# Side-chain swaps in a minibinder against a bacterial pyrophosphokinase

The target is 2-amino-4-hydroxy-6-hydroxymethyldihydropteridine pyrophosphokinase from Bacteroidota: MHTYYFLLGSNVGNRKENLTKAIDVIHKEIGTVIARSSVYETEPWGLKDQPDFYNMAIEVHSAMDPEKVFVKVKEIEQLLERENNIKWGPRSIDVDILYCDQIVMKKDHLQIPHPQIYNRNFVLIPLMEIAGDYTDPVKKHTIEEIYDACEDECEVFMLDD

The starting design is a 63-residue minibinder: SMKDIMIAEARAEQERTKEEVNKVWAAYQASTDAEERDALLRRLGELKMHLAALFRKIIKLRS

Computed backbone of the complex, before any changes:
Amino acid sequence: MHTYYFLLGSNVGNRKENLTKAIDVIHKEIGTVIARSSVYETEPWGLKDQPDFYNMAIEVHSAMDPEKVFVKVKEIEQLLERENNIKWGPRSIDVDILYCDQIVMKKDHLQIPHPQIYNRNFVLIPLMEIAGDYTDPVKKHTIEEIYDACEDECEVFMLDD
Amino acid sequence: SMKDIMIAEARAEQERTKEEVNKVWAAYQASTDAEERDALLRRLGELKMHLAALFRKIIKLRS
């Protein structure tokens, strides 16, 4: 049994609905959703003319190994893209594996911990809400400590409700 | 200040809740009964969401 942390992201269509659908499919196909963060609105990463992302983090317990979870994640992204009928735009949902237990893995298509964790407020802030005292297996610091050292100036706003 | 007292109380509750998380997790790892394991996972989720709510309370008090 593994503990996974995922980051979910959406910047097209009904962004909250896309996130909720992703959680439902993850619960059915990957494992039990133990916790989820608030939804956070962020400025577009690297590009100024894209819609704002909604991001959230979730904790999932699953018996699946990371490579099988990666395959399932890619299938979920493809499934939800079709159901939302988004034909001419950015992807409707991103599902990223952030952590699996204390595993460190670097393969061509799959890196755990996810390389974007350390320098992005839109990852660290939602993750802090549900896992602030989780200790990163590479940096040996908690998520809260990594956030305190992060120099990202991107604004991230918690959505109420 | 009153905000400082409320933050300290929320952090103390976080520590008590983390202790309970550790107990529930240990019980889950020791259990072989499917119904007991399901109940323990539900309890774990409740405790984790309580921690998240305390985090949000602290953030709002500091803003």

The site on the target takes in helix residues Ile125, Met128, Glu129, Ile130 and Glu144; strand residues Thr3, Tyr5, Ile34, Ala35, Tyr40, Glu59, His61, Val156 and Met158; and loop residues Ser38, Ala131, Asp133 and Asp160.

Every structure and every change in binding described here is computed, and none is measured. Each design is built from and compared with the reference, which begins as the starting design and is replaced whenever a variant outranks it.

## Design 1: M49R

What happens when arginine replaces Met49 in the binder's second helix?

The swap is predicted to impair binding and is dropped. It puts a positive charge where a hydrophobic side chain was, but neither version has a reliable placement on the target, so contacts cannot explain the result.

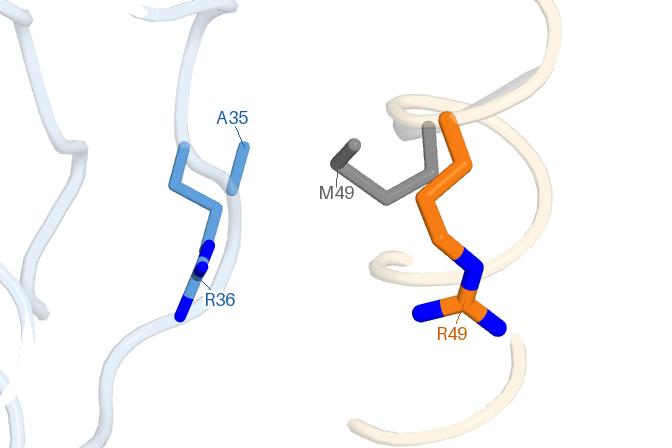
M49R beside target Ala35 and Arg36, with the old side chain in gray, the new one in orange and the target's residues in blue. In every panel, a dashed line is a polar contact in that particular model; only those that persist from model to model count as bonds in the text.

## Design 2: R56A

How does the binder fare with Arg56, also in helix 2, trimmed to alanine?

The calculation disfavors this design, so Arg56 stays. Alanine gives up both reach and positive charge, though with the binding geometry uncertain before and after, no particular lost contact can be blamed.

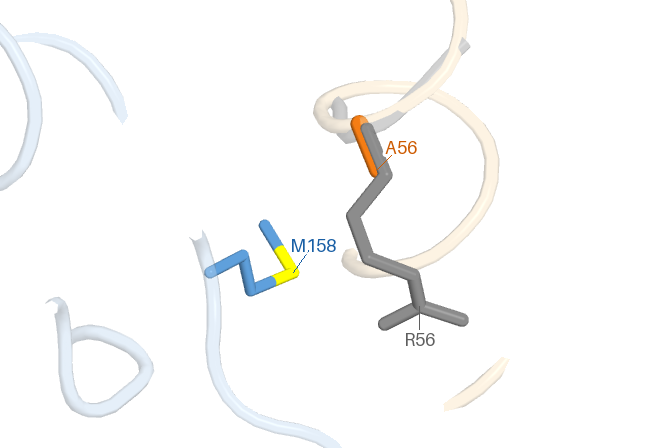
R56A near target Met158, with the old binder laid onto the new pose.

## Design 3: K18M

What does methionine do in place of Lys18 in the binder's first helix?

It is predicted to be deleterious, and the starting design remains the reference. The side chain stays long and loses its charge, but again neither model docks clearly enough to suggest a cause.

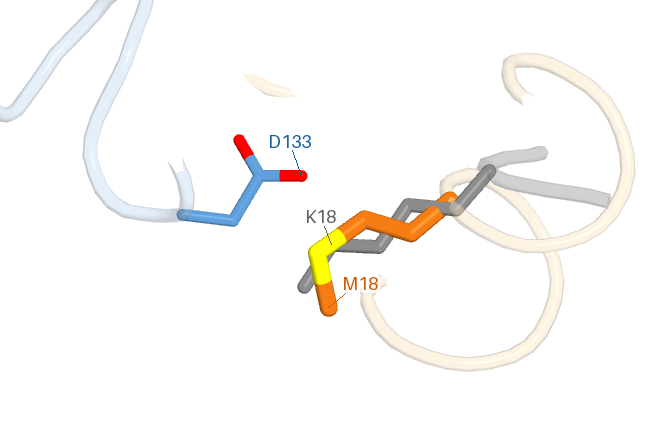
K18M beside target Asp133.

## Design 4: V21K and I59F

What follows when binder Val21 in helix 1 becomes lysine and Ile59 in helix 2 becomes phenylalanine?

The design is predicted to bind far more tightly and becomes the reference. The binder now has a well-defined position, in which its Lys21 forms a salt bridge with target Asp133 and its Phe59 rests against target Tyr40, Ile125 and Met158. A positive charge suits the acidic loop residue, and an aromatic ring suits the hydrophobic patch. Because the swaps arrive together, neither can be credited alone.

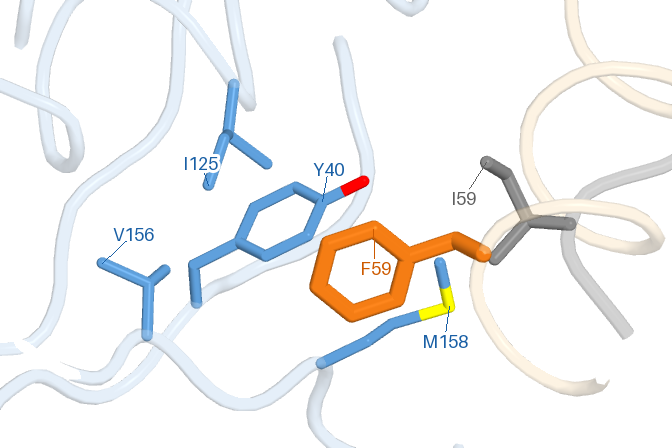
I59F among target Tyr40, Ile125, Val156 and Met158.

## Design 5: F59L

How does leucine compare with phenylalanine at binder position 59?

The leucine design is predicted to bind more weakly, so Phe59 is kept. Leucine still meets target Tyr40 and Met158 but loses Ile125. This suggests that being hydrophobic is only part of the job, and that the larger ring covers the patch more fully.

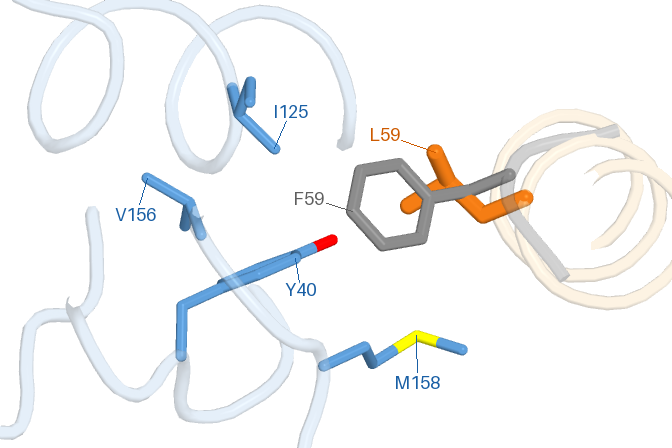
F59L with target Tyr40, Ile125, Val156 and Met158.

## Design 6: L44Y

What is the effect of tyrosine in place of Leu44 in the binder's second helix?

The swap is predicted to improve binding and joins the reference. Leu44 has no lasting contact with the target, whereas Tyr44 lies against target Ile34 and hydrogen-bonds to target Glu59. A ring tipped with a hydroxyl seems well matched to these hydrophobic and acidic neighbors.

Changes elsewhere may also contribute. Binder Trp25 now meets target His61, and binder Lys48 gains a hydrogen bond to the backbone of target Ile130, while binder Phe55 loses contact with target Ile125.

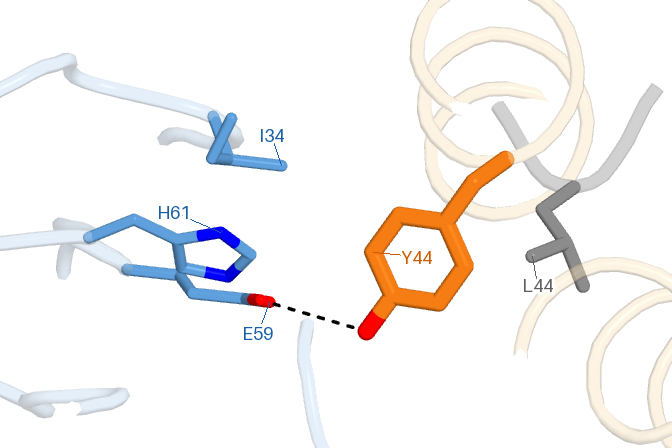
L44Y beside target Ile34, Glu59 and His61.

## Design 7: G45I

And if the next binder residue, Gly45, becomes isoleucine?

This is predicted to be beneficial, and Ile45 is carried forward. Glycine makes no consistent contact, but isoleucine leans on target Ile34 alongside binder Tyr44. Burying more hydrophobic surface is a likely reason, and replacing a flexible glycine may also steady the helix.

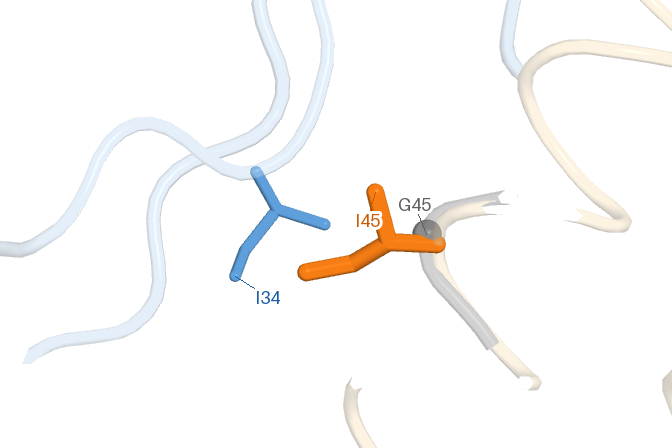
G45I next to target Ile34.

## Design 8: F55K

What comes of exchanging Phe55 in the binder's second helix for lysine?

The swap is predicted to impair binding severely and is discarded. Phe55 sits against target Met128 and Glu129, and with lysine the binder can no longer be placed with confidence. A positive charge might look like a match for the glutamate, but the ring's broad nonpolar face appears to matter more.

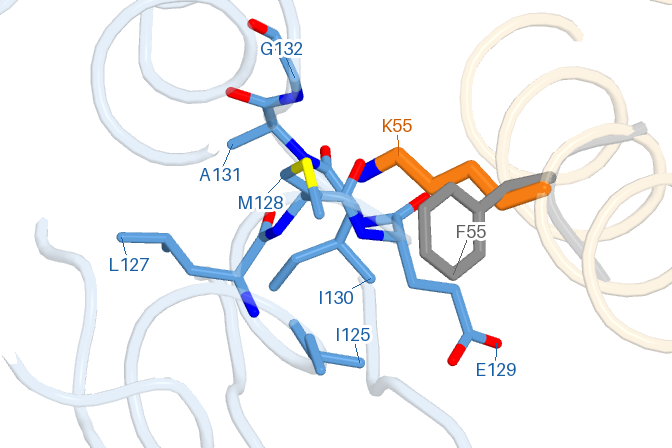
F55K laid onto the earlier design's pose, with target Ile125 and Leu127 through Gly132.

## Design 9: L51K

How does lysine fare one helical turn away, in place of binder Leu51?

It is predicted to be neutral, and the reference keeps Leu51. Leucine only grazes target Glu129, and lysine only grazes target Asp133, so the position seems peripheral. The salt bridge from binder Lys18 to target Glu144 also disappears, with no evident net cost.

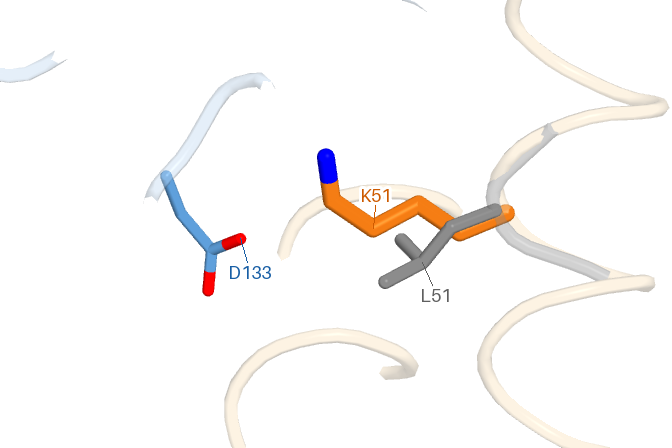
L51K near target Asp133.

## Design 10: K18E and F59Y

What if binder Lys18 becomes glutamate while Phe59 becomes tyrosine?

Predicted binding is about the same, and neither swap is adopted. Glu18 stays against target Asp133, now bringing like charges together, and lacks the lysine's salt bridge to target Glu144. Tyr59 keeps the ring's contacts with target Tyr40, Ile125 and Met158 and adds a hydrogen bond to the backbone of target Val156. A loss may be offsetting a gain, or both swaps may matter little.

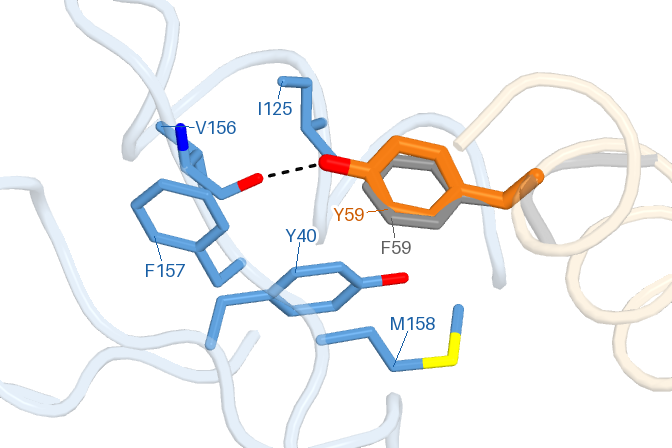
F59Y among target Tyr40, Ile125, Val156, Phe157 and Met158.

## Design 11: Y44R and I45L

How does the binder respond to arginine at position 44 together with leucine at 45?

The pair is strongly disfavored by the calculation, and the reference stands. Arg44 holds no stable contact, giving up the tyrosine's interactions with target Ile34 and Glu59, while Leu45 merely brushes Ile34. The binder shifts, its Trp25 leaves target His61, and its Lys48 loses the hydrogen bond to the backbone of target Ile130. The grip around target Ile34 probably helps position the whole binder, though each swap's share of the loss is unknown.

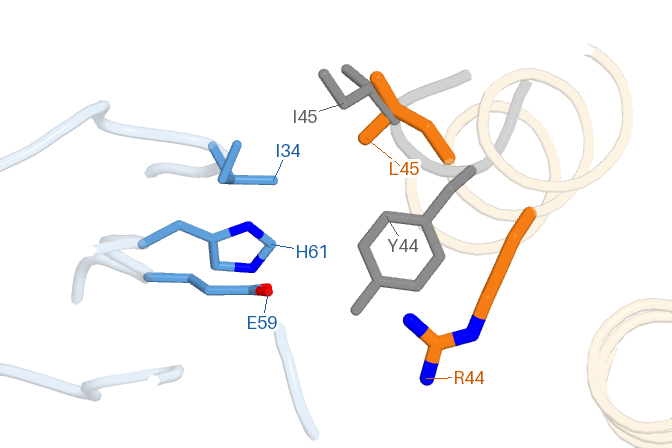
Y44R and I45L with target Ile34, Glu59 and His61.

## Design 12: Y44Q and A52L

What about glutamine for Tyr44 and leucine for Ala52, both in the binder's second helix?

This design is predicted to bind far more weakly and is set aside. In the reference, Tyr44 engages target Ile34 and Glu59, and Ala52 nestles against target Glu129; the variant has no dependable docked arrangement. Glutamine can hydrogen-bond but lacks a ring, and leucine may crowd the space that alanine occupies. Either or both could be responsible.

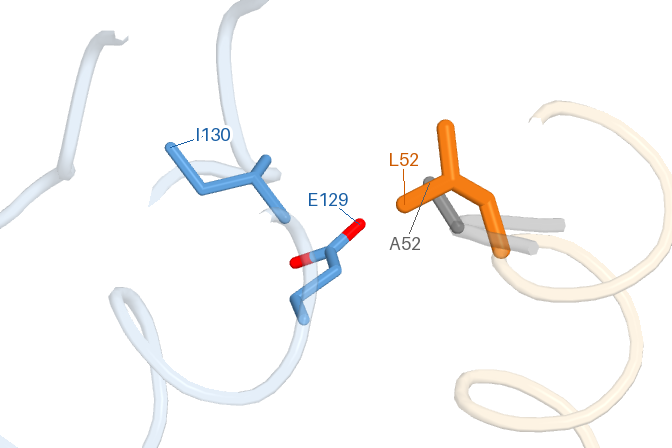
A52L beside target Glu129 and Ile130.

## Design 13: K48N

What results when Lys48 in the binder's second helix becomes asparagine?

The swap is predicted to be highly deleterious, so Lys48 stays. Lysine lies along target Glu59, forms a salt bridge with it and hydrogen-bonds to the backbone of target Ile130. Asparagine hardly reaches either residue, apparently lacking the length and charge needed to link them.

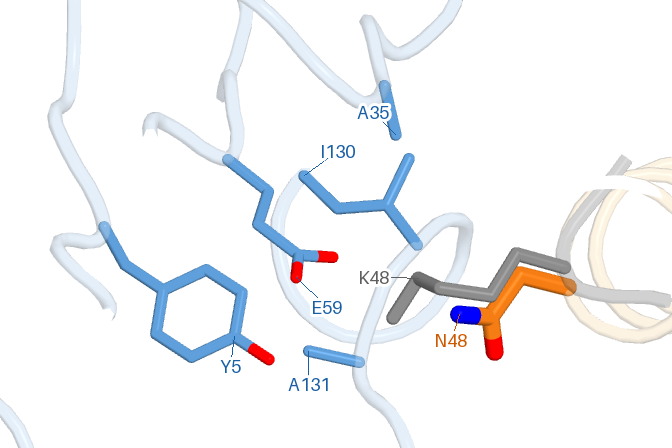
K48N among target Tyr5, Ala35, Glu59, Ile130 and Ala131.

## Design 14: K60N

What does the same exchange do at Lys60, near the binder's C-terminus?

Here it is predicted to be neutral, leaving the reference unchanged. A salt bridge with target Asp160 gives way to a glancing contact with target Met158. That bridge seems to add little, perhaps because charges near the ends of chains are mobile and well solvated.

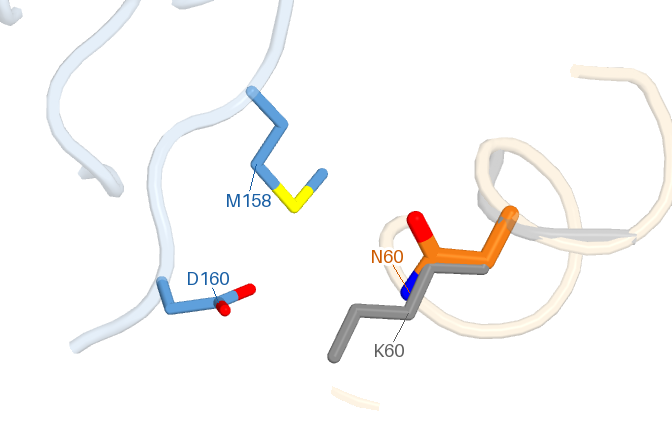
K60N near target Met158 and Asp160.

## Design 15: K18N

How does asparagine fare in place of binder Lys18?

The calculation shows no clear preference, and Lys18 remains. Asparagine keeps the contact with target Asp133 but loses the salt bridge to target Glu144, while binder Asn22 gains a hydrogen bond to that aspartate. The new bond may compensate, or the bridge may be dispensable, as design 9 also suggests.

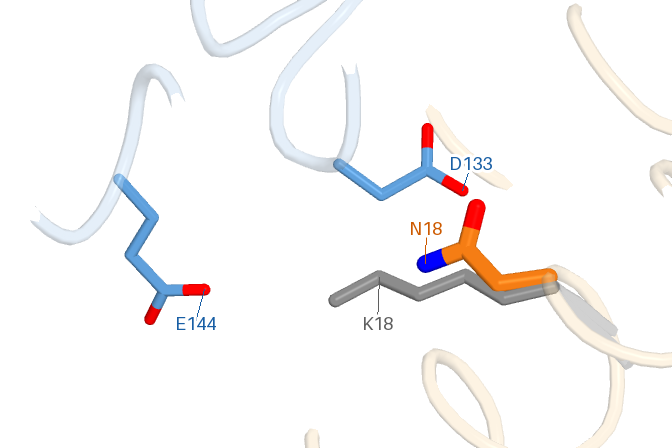
K18N with target Asp133 and Glu144.

## Design 16: E35A and A52H

What happens when the binder's second helix takes alanine at Glu35 and histidine at Ala52?

Together the swaps are predicted to impair binding, and neither is kept. Position 35 has no persistent target contact in either form. His52 retains the alanine's contact with target Glu129, and also presses on target Ile130 and hydrogen-bonds to its backbone. These added contacts do not explain the decline, and this design alone cannot separate the two swaps.

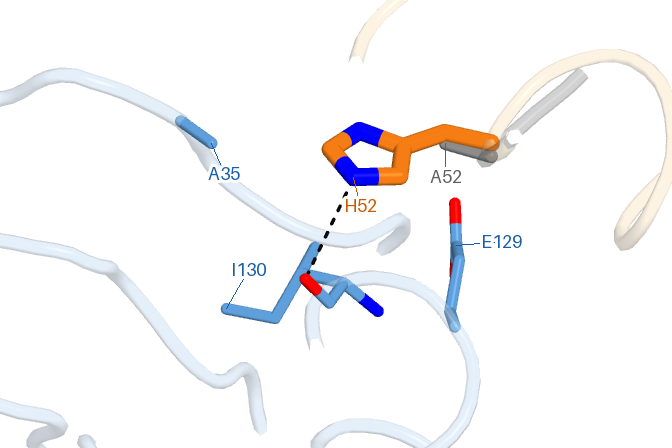
A52H beside target Ala35, Glu129 and Ile130.

## Design 17: K48Y

How does tyrosine compare with lysine at binder position 48?

The calculation heavily disfavors it, and Lys48 is retained. Tyrosine settles against target Ala35 and Ile130 and hydrogen-bonds to the backbone of target Arg36, but forfeits the salt bridge to target Glu59 and the bond to the Ile130 backbone. Binder Glu15 also comes close to the like-charged target Glu144. Since both asparagine and tyrosine fare so poorly, the lysine's charged tip is probably what counts.

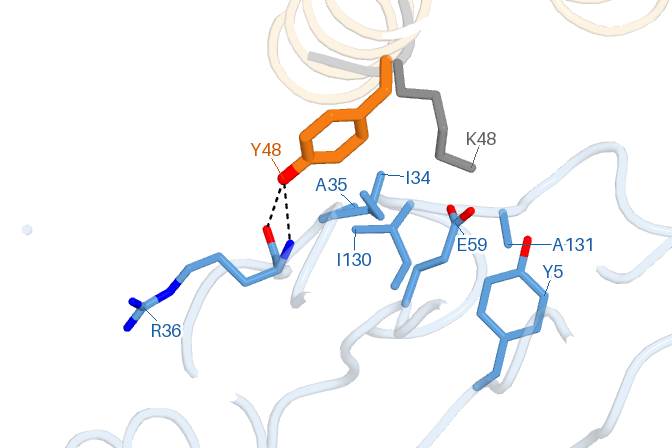
K48Y among target Tyr5, Ile34, Ala35, Arg36, Glu59, Ile130 and Ala131.

## Design 18: A52H

What does histidine at binder position 52 do on its own?

It is predicted to be deleterious, so Ala52 stays. Alanine contacts target Glu129, and histidine extends to target Ile130 as well, this time without the backbone hydrogen bond. The histidine could therefore account for the decline in design 16. Crowding or the cost of burying a polar ring may outweigh the extra contact, and a preference for a small residue would also fit design 12.

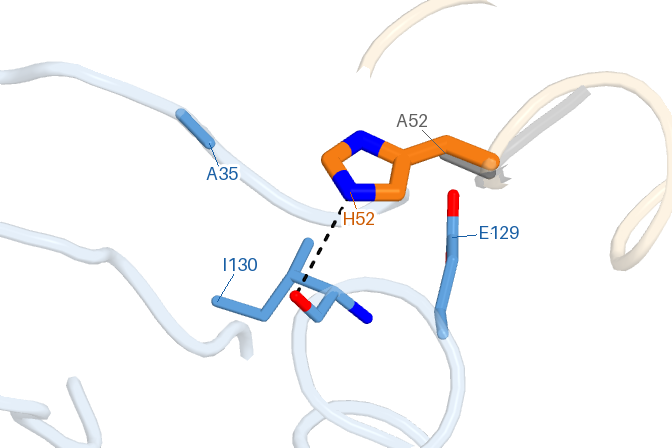
A52H with target Ala35, Glu129 and Ile130.

## The resulting binder

The best design overall is design 7, which carries V21K, L44Y, G45I and I59F. It has a confidently modelled interface and is predicted to bind far more tightly than the starting design.

Its sequence is: SMKDIMIAEARAEQERTKEEKNKVWAAYQASTDAEERDALLRRYIELKMHLAALFRKIFKLRS

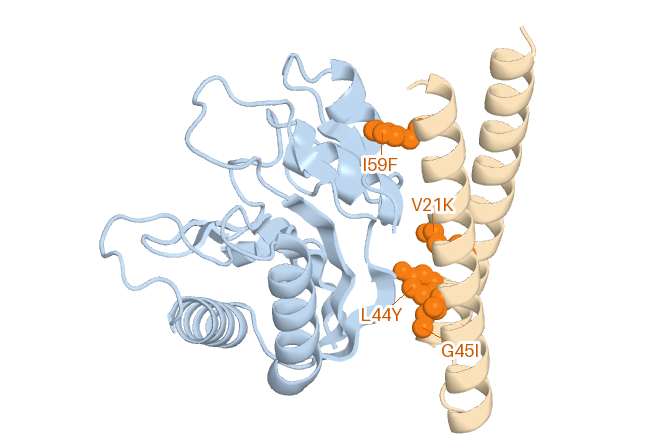
The whole final complex, with the target in pale blue, the binder in pale orange and the side chains that differ from the start as orange spheres.

## What this target wants from a binder

The predictions favor an interface carried mainly by the binder's second helix. At one end, Tyr44 and Ile45 cover target Ile34, with the tyrosine also bonding to target Glu59. In the middle, the long, positive Lys48 links target Glu59 to the backbone of target Ile130, and the small Ala52 fits against target Glu129. Farther along, aromatic rings are preferred: Phe55 on target Met128 and Glu129, and Phe59 on target Tyr40, Ile125 and Met158. Tyrosine may also serve at 59, though it appears only in a paired swap.

Positive binder residues meet the surrounding acidic side chains, with unequal support. Arg56 pairs with target Glu129 in the final model, and its removal from the starting design is disfavored. Lys21 pairs with target Asp133, but its contribution is never isolated. The salt bridges from binder Lys18 and Lys60 look optional, since asparagine at either position is predicted to be neutral.

The calculations argue against replacing binder Lys48 with an uncharged residue, putting lysine at 55, reducing 59 to leucine, enlarging 52 or giving up the pairing of Tyr44 and Ile45. As tyrosine at 48 and histidine at 52 show, a side chain can make new contacts and still be predicted to weaken binding.